# Sequence variants of a minibinder against Methanosarcinales cytidylate kinase

The target is cytidylate kinase from Methanosarcinales.

Target sequence: MKITISGPPGSGKSTLSKLLSARFGLEIVSMGDIFRKLANDNCMSLDEFGMLAKCNDEIDRKLDETQKKIGMEKDNIILEGRLSGFLVDADLKVWLKAPLEIRTERIAKRENKPVSSVIKETSEREECERVRYLNYYNIDIRDLSLYDIVIDSSRLSPEEICEMVGKAVECLK

Starting binder sequence: QSWLELVREFEESEDGEGAPFVFVNPERSLRIAAATFKGLLKFRDSPRLRRLVERLEEELEEAQ

Co-folded model of the target and the binder:
Amino acid sequence: MKITISGPPGSGKSTLSKLLSARFGLEIVSMGDIFRKLANDNCMSLDEFGMLAKCNDEIDRKLDETQKKIGMEKDNIILEGRLSGFLVDADLKVWLKAPLEIRTERIAKRENKPVSSVIKETSEREECERVRYLNYYNIDIRDLSLYDIVIDSSRLSPEEICEMVGKAVECLK
Amino acid sequence: QSWLELVREFEESEDGEGAPFVFVNPERSLRIAAATFKGLLKFRDSPRLRRLVERLEEELEEAQ
């Protein structure tokens, strides 16, 4: 069983991944953890490496290839990543969405940053990702029709989302 | 009325509280859509949601 949990930052991916992992005994592979490991491998703080990645397509391309490799080599996983569902074949592909205001407030609180800074940073990153995916993969990341389930995490509780997705996982076993 | 239209009608809100915004790609798997909305019944049991689940399960049976 292979599941991708995707969506923008602040959409609730980590919470859902943890609930599903506990329910089904699946390993979580987090692209955020892989990014953190890559920063450590380059002897950089997360902030320093984030600045480098913003200015350097090579880091993002390496993360894309790492996701593809994990998807080919591992089974019985939840691959948690913003855009993983676009690059990785899976039995179930979930996209979590939430309004930008809610997402940016969550991120700003978590990272102790001004909301205006988070909005600007998020918008710039999303546009860069859109252009990169279109140019390298001919993929329009605004088209979510690849996903099996698109859920608004501002309108449903984590428990409701876990039950919906859990039933889908059960029907695929 | 096609089951795709019923899914889209459920996703729209007509009475101010709104249905959850759930976008399911039924073209990929009708079975996944039926299971997903049946799971939601546990928390949001309503005549509209029951009718949607019943229609989706009927479509599954006809496809076999």

All structures and outcomes here are computed predictions of the interface, not laboratory measurements.

## 1. Phe23→Tyr/Arg28→Ile/Arg31→Gly

Phe23→Tyr/Arg28→Ile/Arg31→Gly is predicted to be neutral relative to the starting design, which remains the running best. In the binder's loop, Tyr23 preserves the packing and backbone hydrogen bond with target Val150. In helix 2, Ile28 still touches target Asp148 but cannot form arginine's salt bridge, and Gly31 gives up the hydrogen bond and most contact with target Cys171. Neither arginine appears essential in this combination.

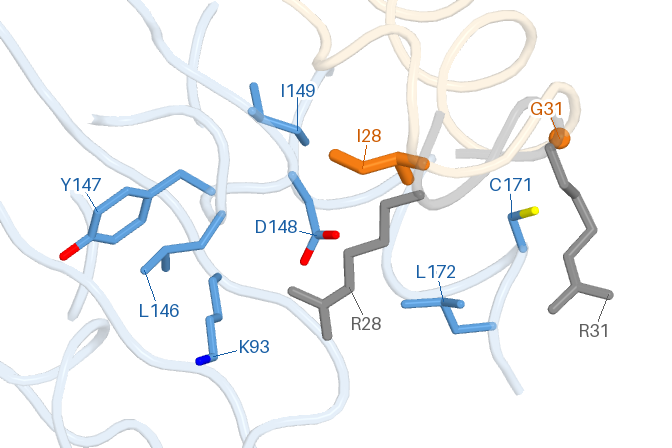
Arg28→Ile/Arg31→Gly near target Asp148 and Cys171, with old side chains in gray, new ones in orange and target residues in blue. Here and below, any dashes link polar atoms that lie close in one sampled model; the text counts only contacts that most of the models share.

## 2. Phe21→Arg/Ile32→Met

The variant Phe21→Arg/Ile32→Met is predicted to be deleterious and is dropped. Loop residue 21 keeps its backbone hydrogen bond with target Asp152 but stops packing against it. In helix 2, Met32 retains isoleucine's contacts with target Leu92, Asp148 and Leu172, but not Ile149. Binder Ala19 also loses its hydrogen bond to target Arg155. Poorer packing at either edited position could be responsible.

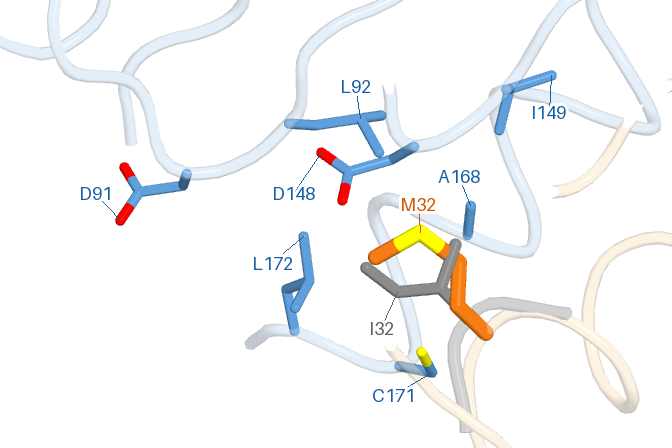
Ile32→Met among target Leu92, Asp148, Ile149 and Leu172.

## 3. Phe23→Pro

A neutral effect is predicted for Phe23→Pro, and the running best stands. Proline, which has no amide hydrogen, loses this loop position's backbone hydrogen bond and packing with target Val150. Binder Ala19, Pro20 and Ile32 also shed contacts, while binder Arg28 gains a hydrogen bond to the backbone of target Asp91. The contacts do not readily explain why so much loss is tolerated.

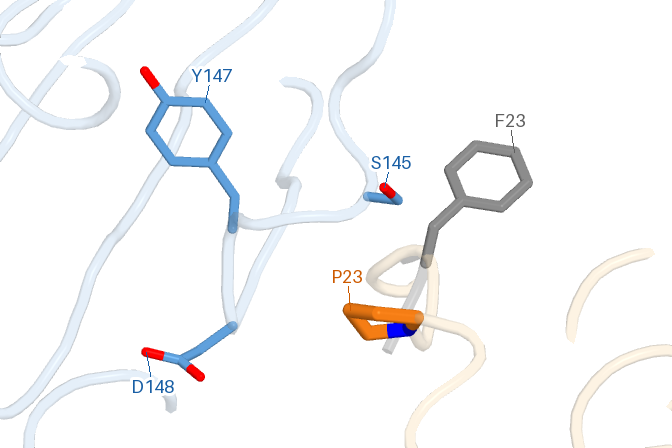
Phe23→Pro near target Ser145, Tyr147 and Asp148, with the old binder overlaid on the new pose.

## 4. Val24→Arg/Leu40→Phe/Arg44→Asp

Together, Val24→Arg/Leu40→Phe/Arg44→Asp are predicted to be neutral and are not carried forward. Where the loop valine only grazes the target, Arg24 lies along target Tyr147, Asp148 and Val150 and bonds backbone to backbone with Asp148. Phe40 in helix 2 reaches target Leu156 as well as Met164. Asp44, however, forfeits the salt bridge to target Glu160 and the hydrogen bond to target Arg155. Gains and losses may cancel.

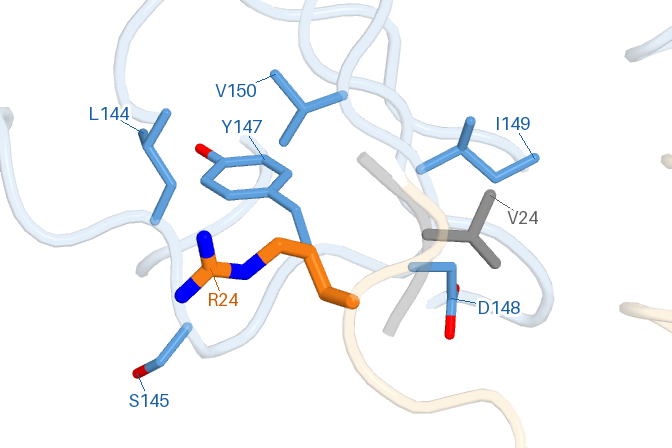
Val24→Arg beside target Tyr147, Asp148 and Val150.

## 5. Ala35→Ile

On its own, Ala35→Ile is predicted to be deleterious, so alanine stays. Both side chains rest against target Lys167 and Cys171 from helix 2, but in the variant, binder Ala19 and Pro20 lose their respective contacts with target Arg155 and Leu156. The bulkier, branched residue finds no new partner and may shift the binder enough to disturb its loop.

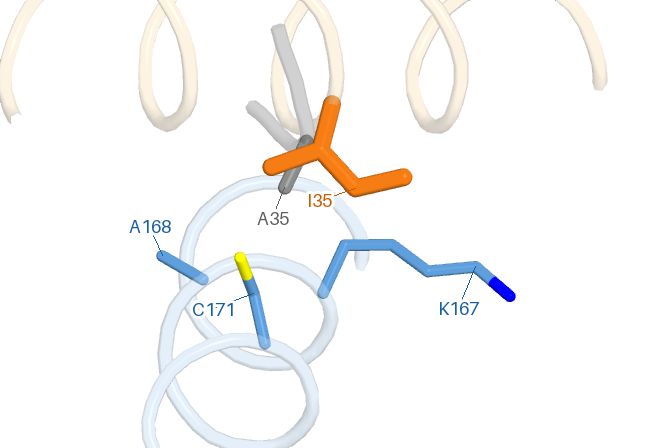
Ala35→Ile facing target Lys167, Ala168 and Cys171.

## 6. Phe21→Trp/Phe43→Arg

The prediction for Phe21→Trp/Phe43→Arg is deleterious, and neither edit is kept. Trp21 meets target Met164 at the expense of the loop's packing and backbone bond with target Asp152. In helix 2, Arg43 covers target Glu159, Glu160 and Glu163 as phenylalanine does, yet gains no salt bridge. Binder Lys42 also comes close to target Lys167. Both loop rearrangement and repulsion between these lysines could contribute.

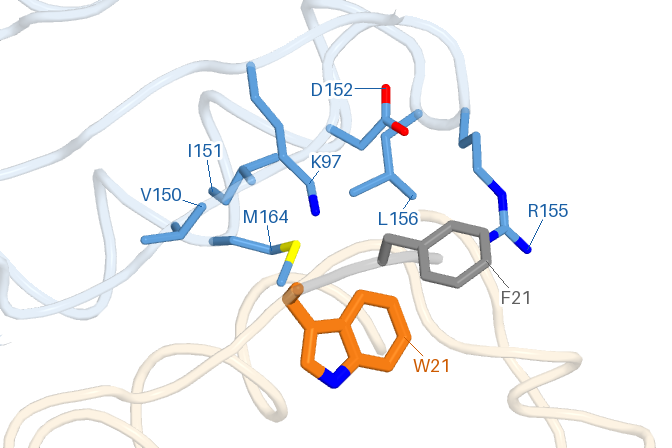
Phe21→Trp near target Asp152, Leu156 and Met164.

## 7. Asn25→Ser

Asn25→Ser is predicted to be deleterious and is set aside. The loop asparagine hydrogen-bonds to the backbones of target Ser145 and Asp148, whereas serine only brushes target Ser145 and Tyr147. The shorter residue probably releases this end of the loop, with nothing elsewhere to compensate.

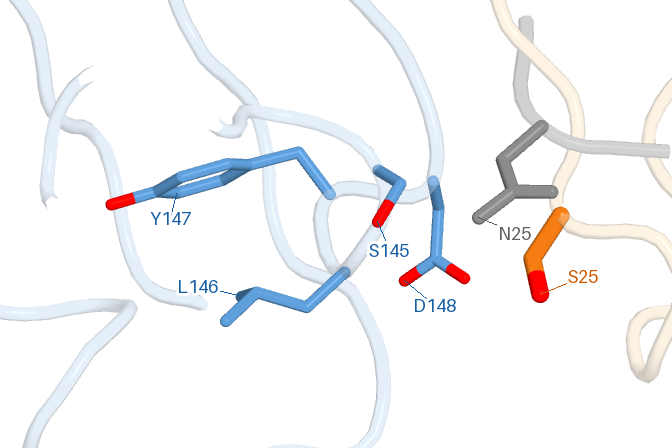
Asn25→Ser alongside target Ser145, Tyr147 and Asp148.

## 8. Val24→Arg/Arg31→Glu/Gly39→Tyr

Combining Val24→Arg/Arg31→Glu/Gly39→Tyr is predicted to be deleterious, leaving the running best unchanged. Arg24 again gains a backbone bond with target Asp148, while Glu31 touches target Cys171 without arginine's hydrogen bond. Tyr39 puts a large ring against target Glu163, Met164 and Lys167, where glycine makes little contact, and binder Ile32, Ala35 and Lys42 all lose packing. The ring may prop helix 2 away from the target, although this variant does not isolate it.

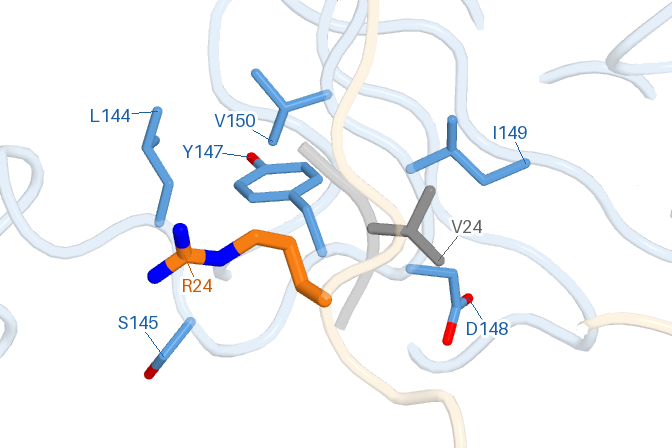
Val24→Arg near target Ser145, Tyr147 and Asp148.

## 9. Ala35→Asp

The single edit Ala35→Asp is predicted to be deleterious and is discarded. Aspartate retains alanine's contacts with target Lys167 and Cys171 but forms no salt bridge with the lysine, and binder Pro20 comes off target Leu156. Since a hydrophobic and an acidic replacement both fare worse, small size seems to matter at this helix position.

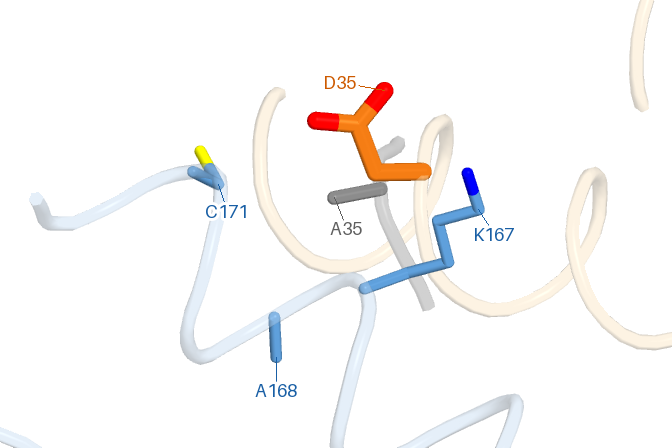
Ala35→Asp opposite target Lys167, Ala168 and Cys171.

## 10. Gly39→Asn

A deleterious effect is predicted for Gly39→Asn, so glycine is retained. Asparagine gains contact with target Met164, but along helix 2, binder Ile32, Ala35 and Lys42 lose packing against target Asp148, Cys171 and Glu163, respectively. The same losses accompany Tyr39 in variant 8, suggesting that glycine lets the binder and target helices approach closely.

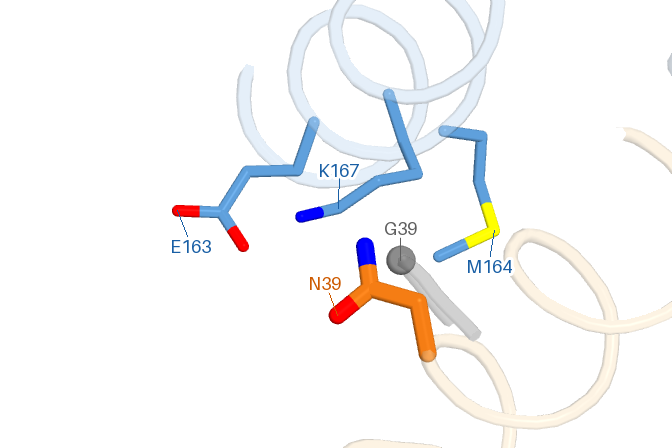
Gly39→Asn facing target Glu163, Met164 and Lys167.

## 11. Gly18→Arg

Gly18→Arg is predicted to be beneficial, and this variant becomes the running best. The loop glycine makes a backbone hydrogen bond to target Arg155, whereas the new arginine scarcely reaches that residue. These contacts do not explain the gain. Replacing a flexible glycine might restrict the loop's conformation, but that is conjecture.

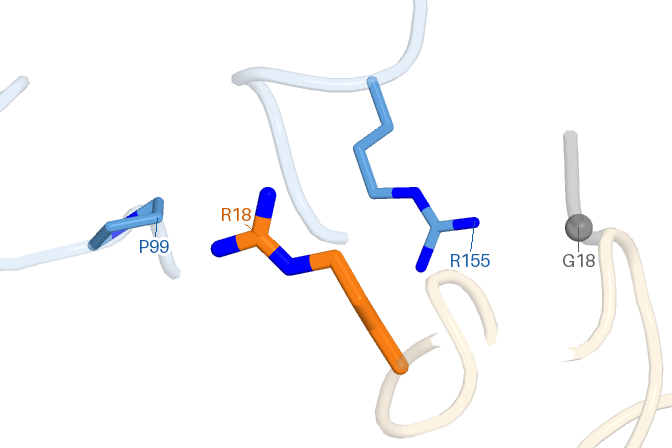
Gly18→Arg near target Pro99 and Arg155, with the old binder overlaid on the new pose.

## 12. Ile32→Arg/Phe43→Met

Against the new running best, Ile32→Arg/Phe43→Met is predicted to be strongly deleterious and is rejected. Arg32 forms a salt bridge with target Asp148 and touches Ala168, but abandons the target's hydrophobic patch of Leu92, Ile149 and Leu172. Binder Ala35 also loses target Cys171, while Met43 keeps phenylalanine's glutamate partners. Placing a charge at the hydrophobic patch is a plausible cause, though the edits are not tested separately.

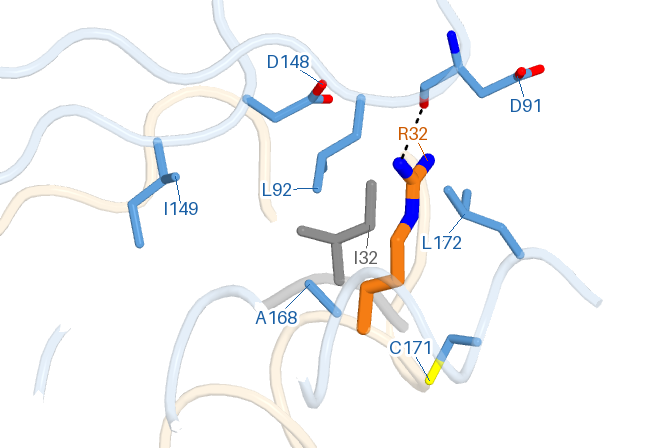
Ile32→Arg among target Leu92, Asp148, Ile149, Ala168 and Leu172.

## 13. Asn25→His/Arg28→Met/Arg44→Tyr

For Asn25→His/Arg28→Met/Arg44→Tyr, the predicted effect is strongly deleterious, and no edit is kept. His25 loses the hydrogen bonds to target Ser145 and Asp148. Met28 lacks arginine's salt bridge with target Asp148 and hydrogen bond to Leu146, and Tyr44 disengages from target Arg155 and Glu160. Each arginine is replaced in an earlier neutral variant, so the cost may come from removing several polar anchors at once.

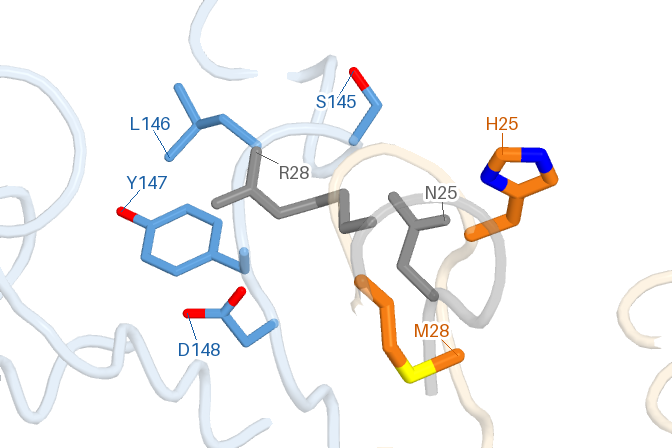
Asn25→His/Arg28→Met beside target Ser145, Leu146 and Asp148.

## 14. Ile32→Trp/Phe43→Tyr

Ile32→Trp/Phe43→Tyr is predicted to be deleterious and does not replace the running best. Trp32 spreads onto target Ala168 and Cys171 but loses Ile149, and binder Ala35, a helical turn away, no longer packs against target Cys171. Tyr43 meets the same target glutamates as phenylalanine. The indole may be too bulky for this patch despite its hydrophobicity, although an effect of the tyrosine cannot be excluded.

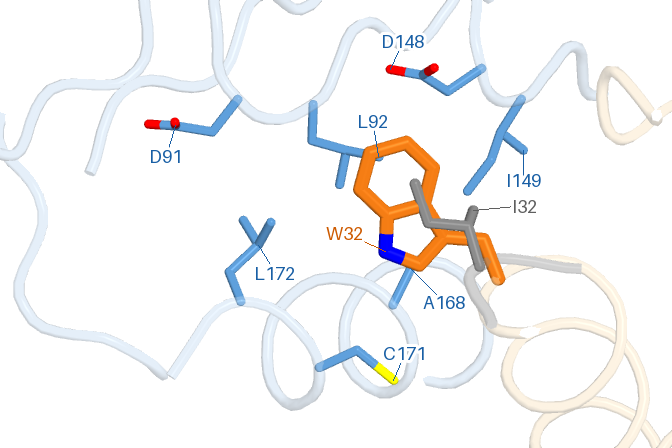
Ile32→Trp among target Leu92, Ile149, Ala168, Cys171 and Leu172.

## 15. Arg31→Phe/Phe43→Asn

The pair Arg31→Phe/Phe43→Asn is predicted to be deleterious and is dropped. Phe31 lies against target Cys171, as arginine does. Farther along helix 2, Asn43 reaches only target Glu160, whereas phenylalanine also spans Glu159 and Glu163. A broad ring may cover the aliphatic parts of these glutamates better than a short amide, but the edit at 31 could share the cost.

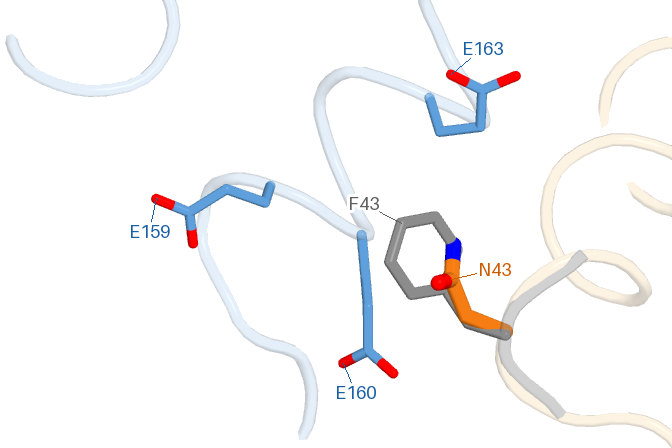
Phe43→Asn near target Glu159, Glu160 and Glu163.

## 16. Asp15→Trp/Asn25→Gln

The pair Asp15→Trp/Asn25→Gln is predicted to be beneficial, and both edits join Arg18 in the running best. In helix 1, Trp15 exchanges aspartate's salt bridge with target Arg155 for a hydrogen bond to that residue's backbone and packing against target Arg155 and Leu156. Binder Leu40 gains contact with target Glu160, while binder Ala19 loses its bond to Arg155. Gln25 gives up asparagine's hydrogen bonds, as serine and histidine do. The new aromatic packing may outweigh these losses, though neither edit is isolated.

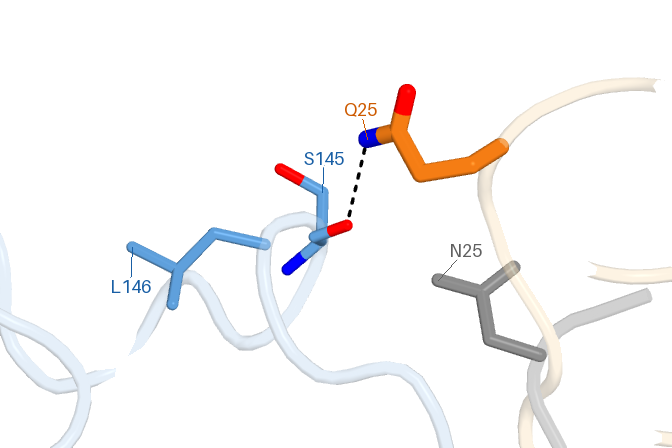
Asn25→Gln near target Ser145 and Leu146, with the old binder overlaid on the new pose.

## 17. Ile32→Met/Thr36→Val/Gly39→Val

Ile32→Met/Thr36→Val/Gly39→Val is predicted to be deleterious, so the running best stands. All three edits lie in helix 2. Met32 trades target Asp148 and Ile149 for Ala168 and Cys171, and Val36 adds target Ala168 to threonine's contact with Met164. Val39 presses against target Glu163, Met164 and Lys167, while binder Ala35, Leu40 and Lys42 lose packing. This resembles the other replacements of Gly39 and is consistent with crowding between the helices.

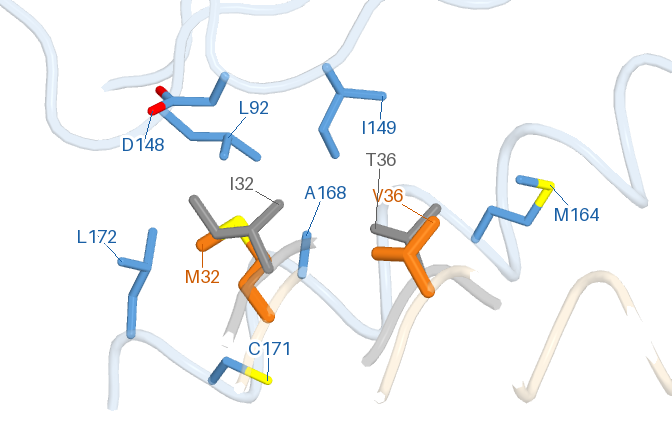
Ile32→Met/Thr36→Val facing target Leu92, Ile149, Met164 and Ala168.

## 18. Phe21→Leu/Val22→Thr/Thr36→Val

A beneficial effect is predicted for Phe21→Leu/Val22→Thr/Thr36→Val, and all three edits are kept. Leu21 preserves the contacts that phenylalanine has by now adopted with target Ile151, Leu156 and Met164. Thr22 replaces valine's packing against target Val150 with a bond between the backbones. Val36 reaches target Ile149 as well as Met164, although binder Ile32 loses Ile149, and binder Arg18 gains a backbone hydrogen bond to target Arg155. Closer pairing with the target strand and a nonpolar residue at 36 may both help, with valine's effect in variant 17 possibly masked by its companion edits.

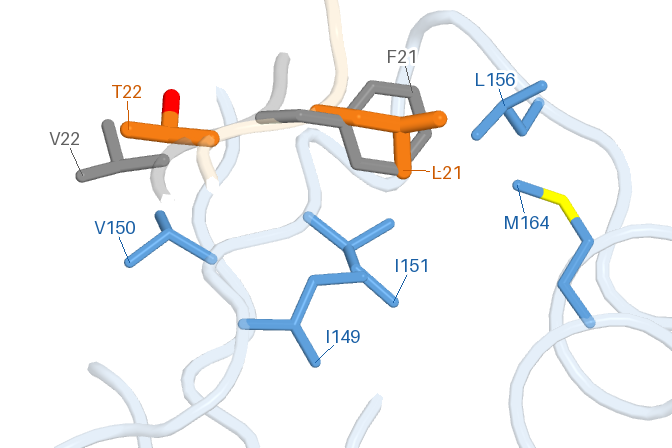
Phe21→Leu/Val22→Thr alongside target Val150, Ile151, Leu156 and Met164.

## Final design

Variant 18 is the overall best. It carries Asp15→Trp/Gly18→Arg/Phe21→Leu/Val22→Thr/Asn25→Gln/Thr36→Val, has a confidently modelled interface and is predicted to be far better than the starting design.

Final binder sequence: QSWLELVREFEESEWGERAPLTFVQPERSLRIAAAVFKGLLKFRDSPRLRRLVERLEEELEEAQ

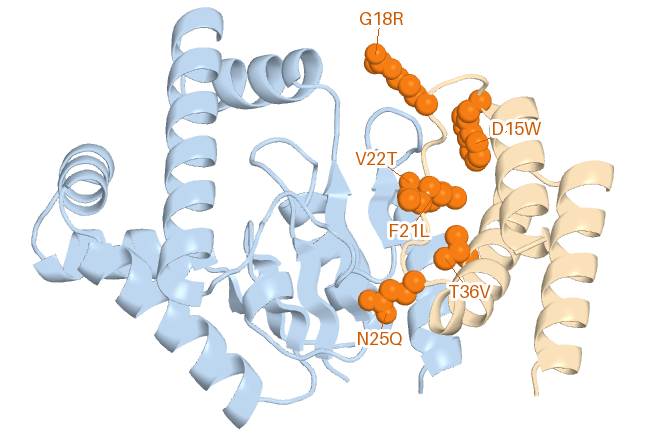
The final complex, with the target in pale blue, the binder in pale orange and side chains that differ from the start as orange spheres.

## What the target wants from a binder

The predictions favor a binder loop that pairs its backbone with target Val150 and Asp152, here through Thr22 and Pro20. Nearby, the best design places aromatic Trp15 against target Arg155 and Leu156, and hydrophobic Leu21 against target Ile151 and Met164. Arginine is preferred to glycine at binder position 18, for unclear reasons.

Along helix 2, the predictions favor medium-sized aliphatic residues at 32 and 36, alanine at 35 and glycine at 39. Binder Leu40 covers target Met164, and binder Phe43 spans the neighboring target glutamates. Binder Arg28 and Arg44 flank this surface with salt bridges to target Asp148 and Glu160.

They disfavor larger side chains at binder positions 35 and 39, even when these add contacts. Variants with arginine or tryptophan at 21, with a charged, longer or bulkier residue at 32, or with Phe43 replaced also fare worse, although always as combined edits. Some polar contacts can be traded away, but uncompensated loss at position 25, or loss of several anchors together, is best avoided.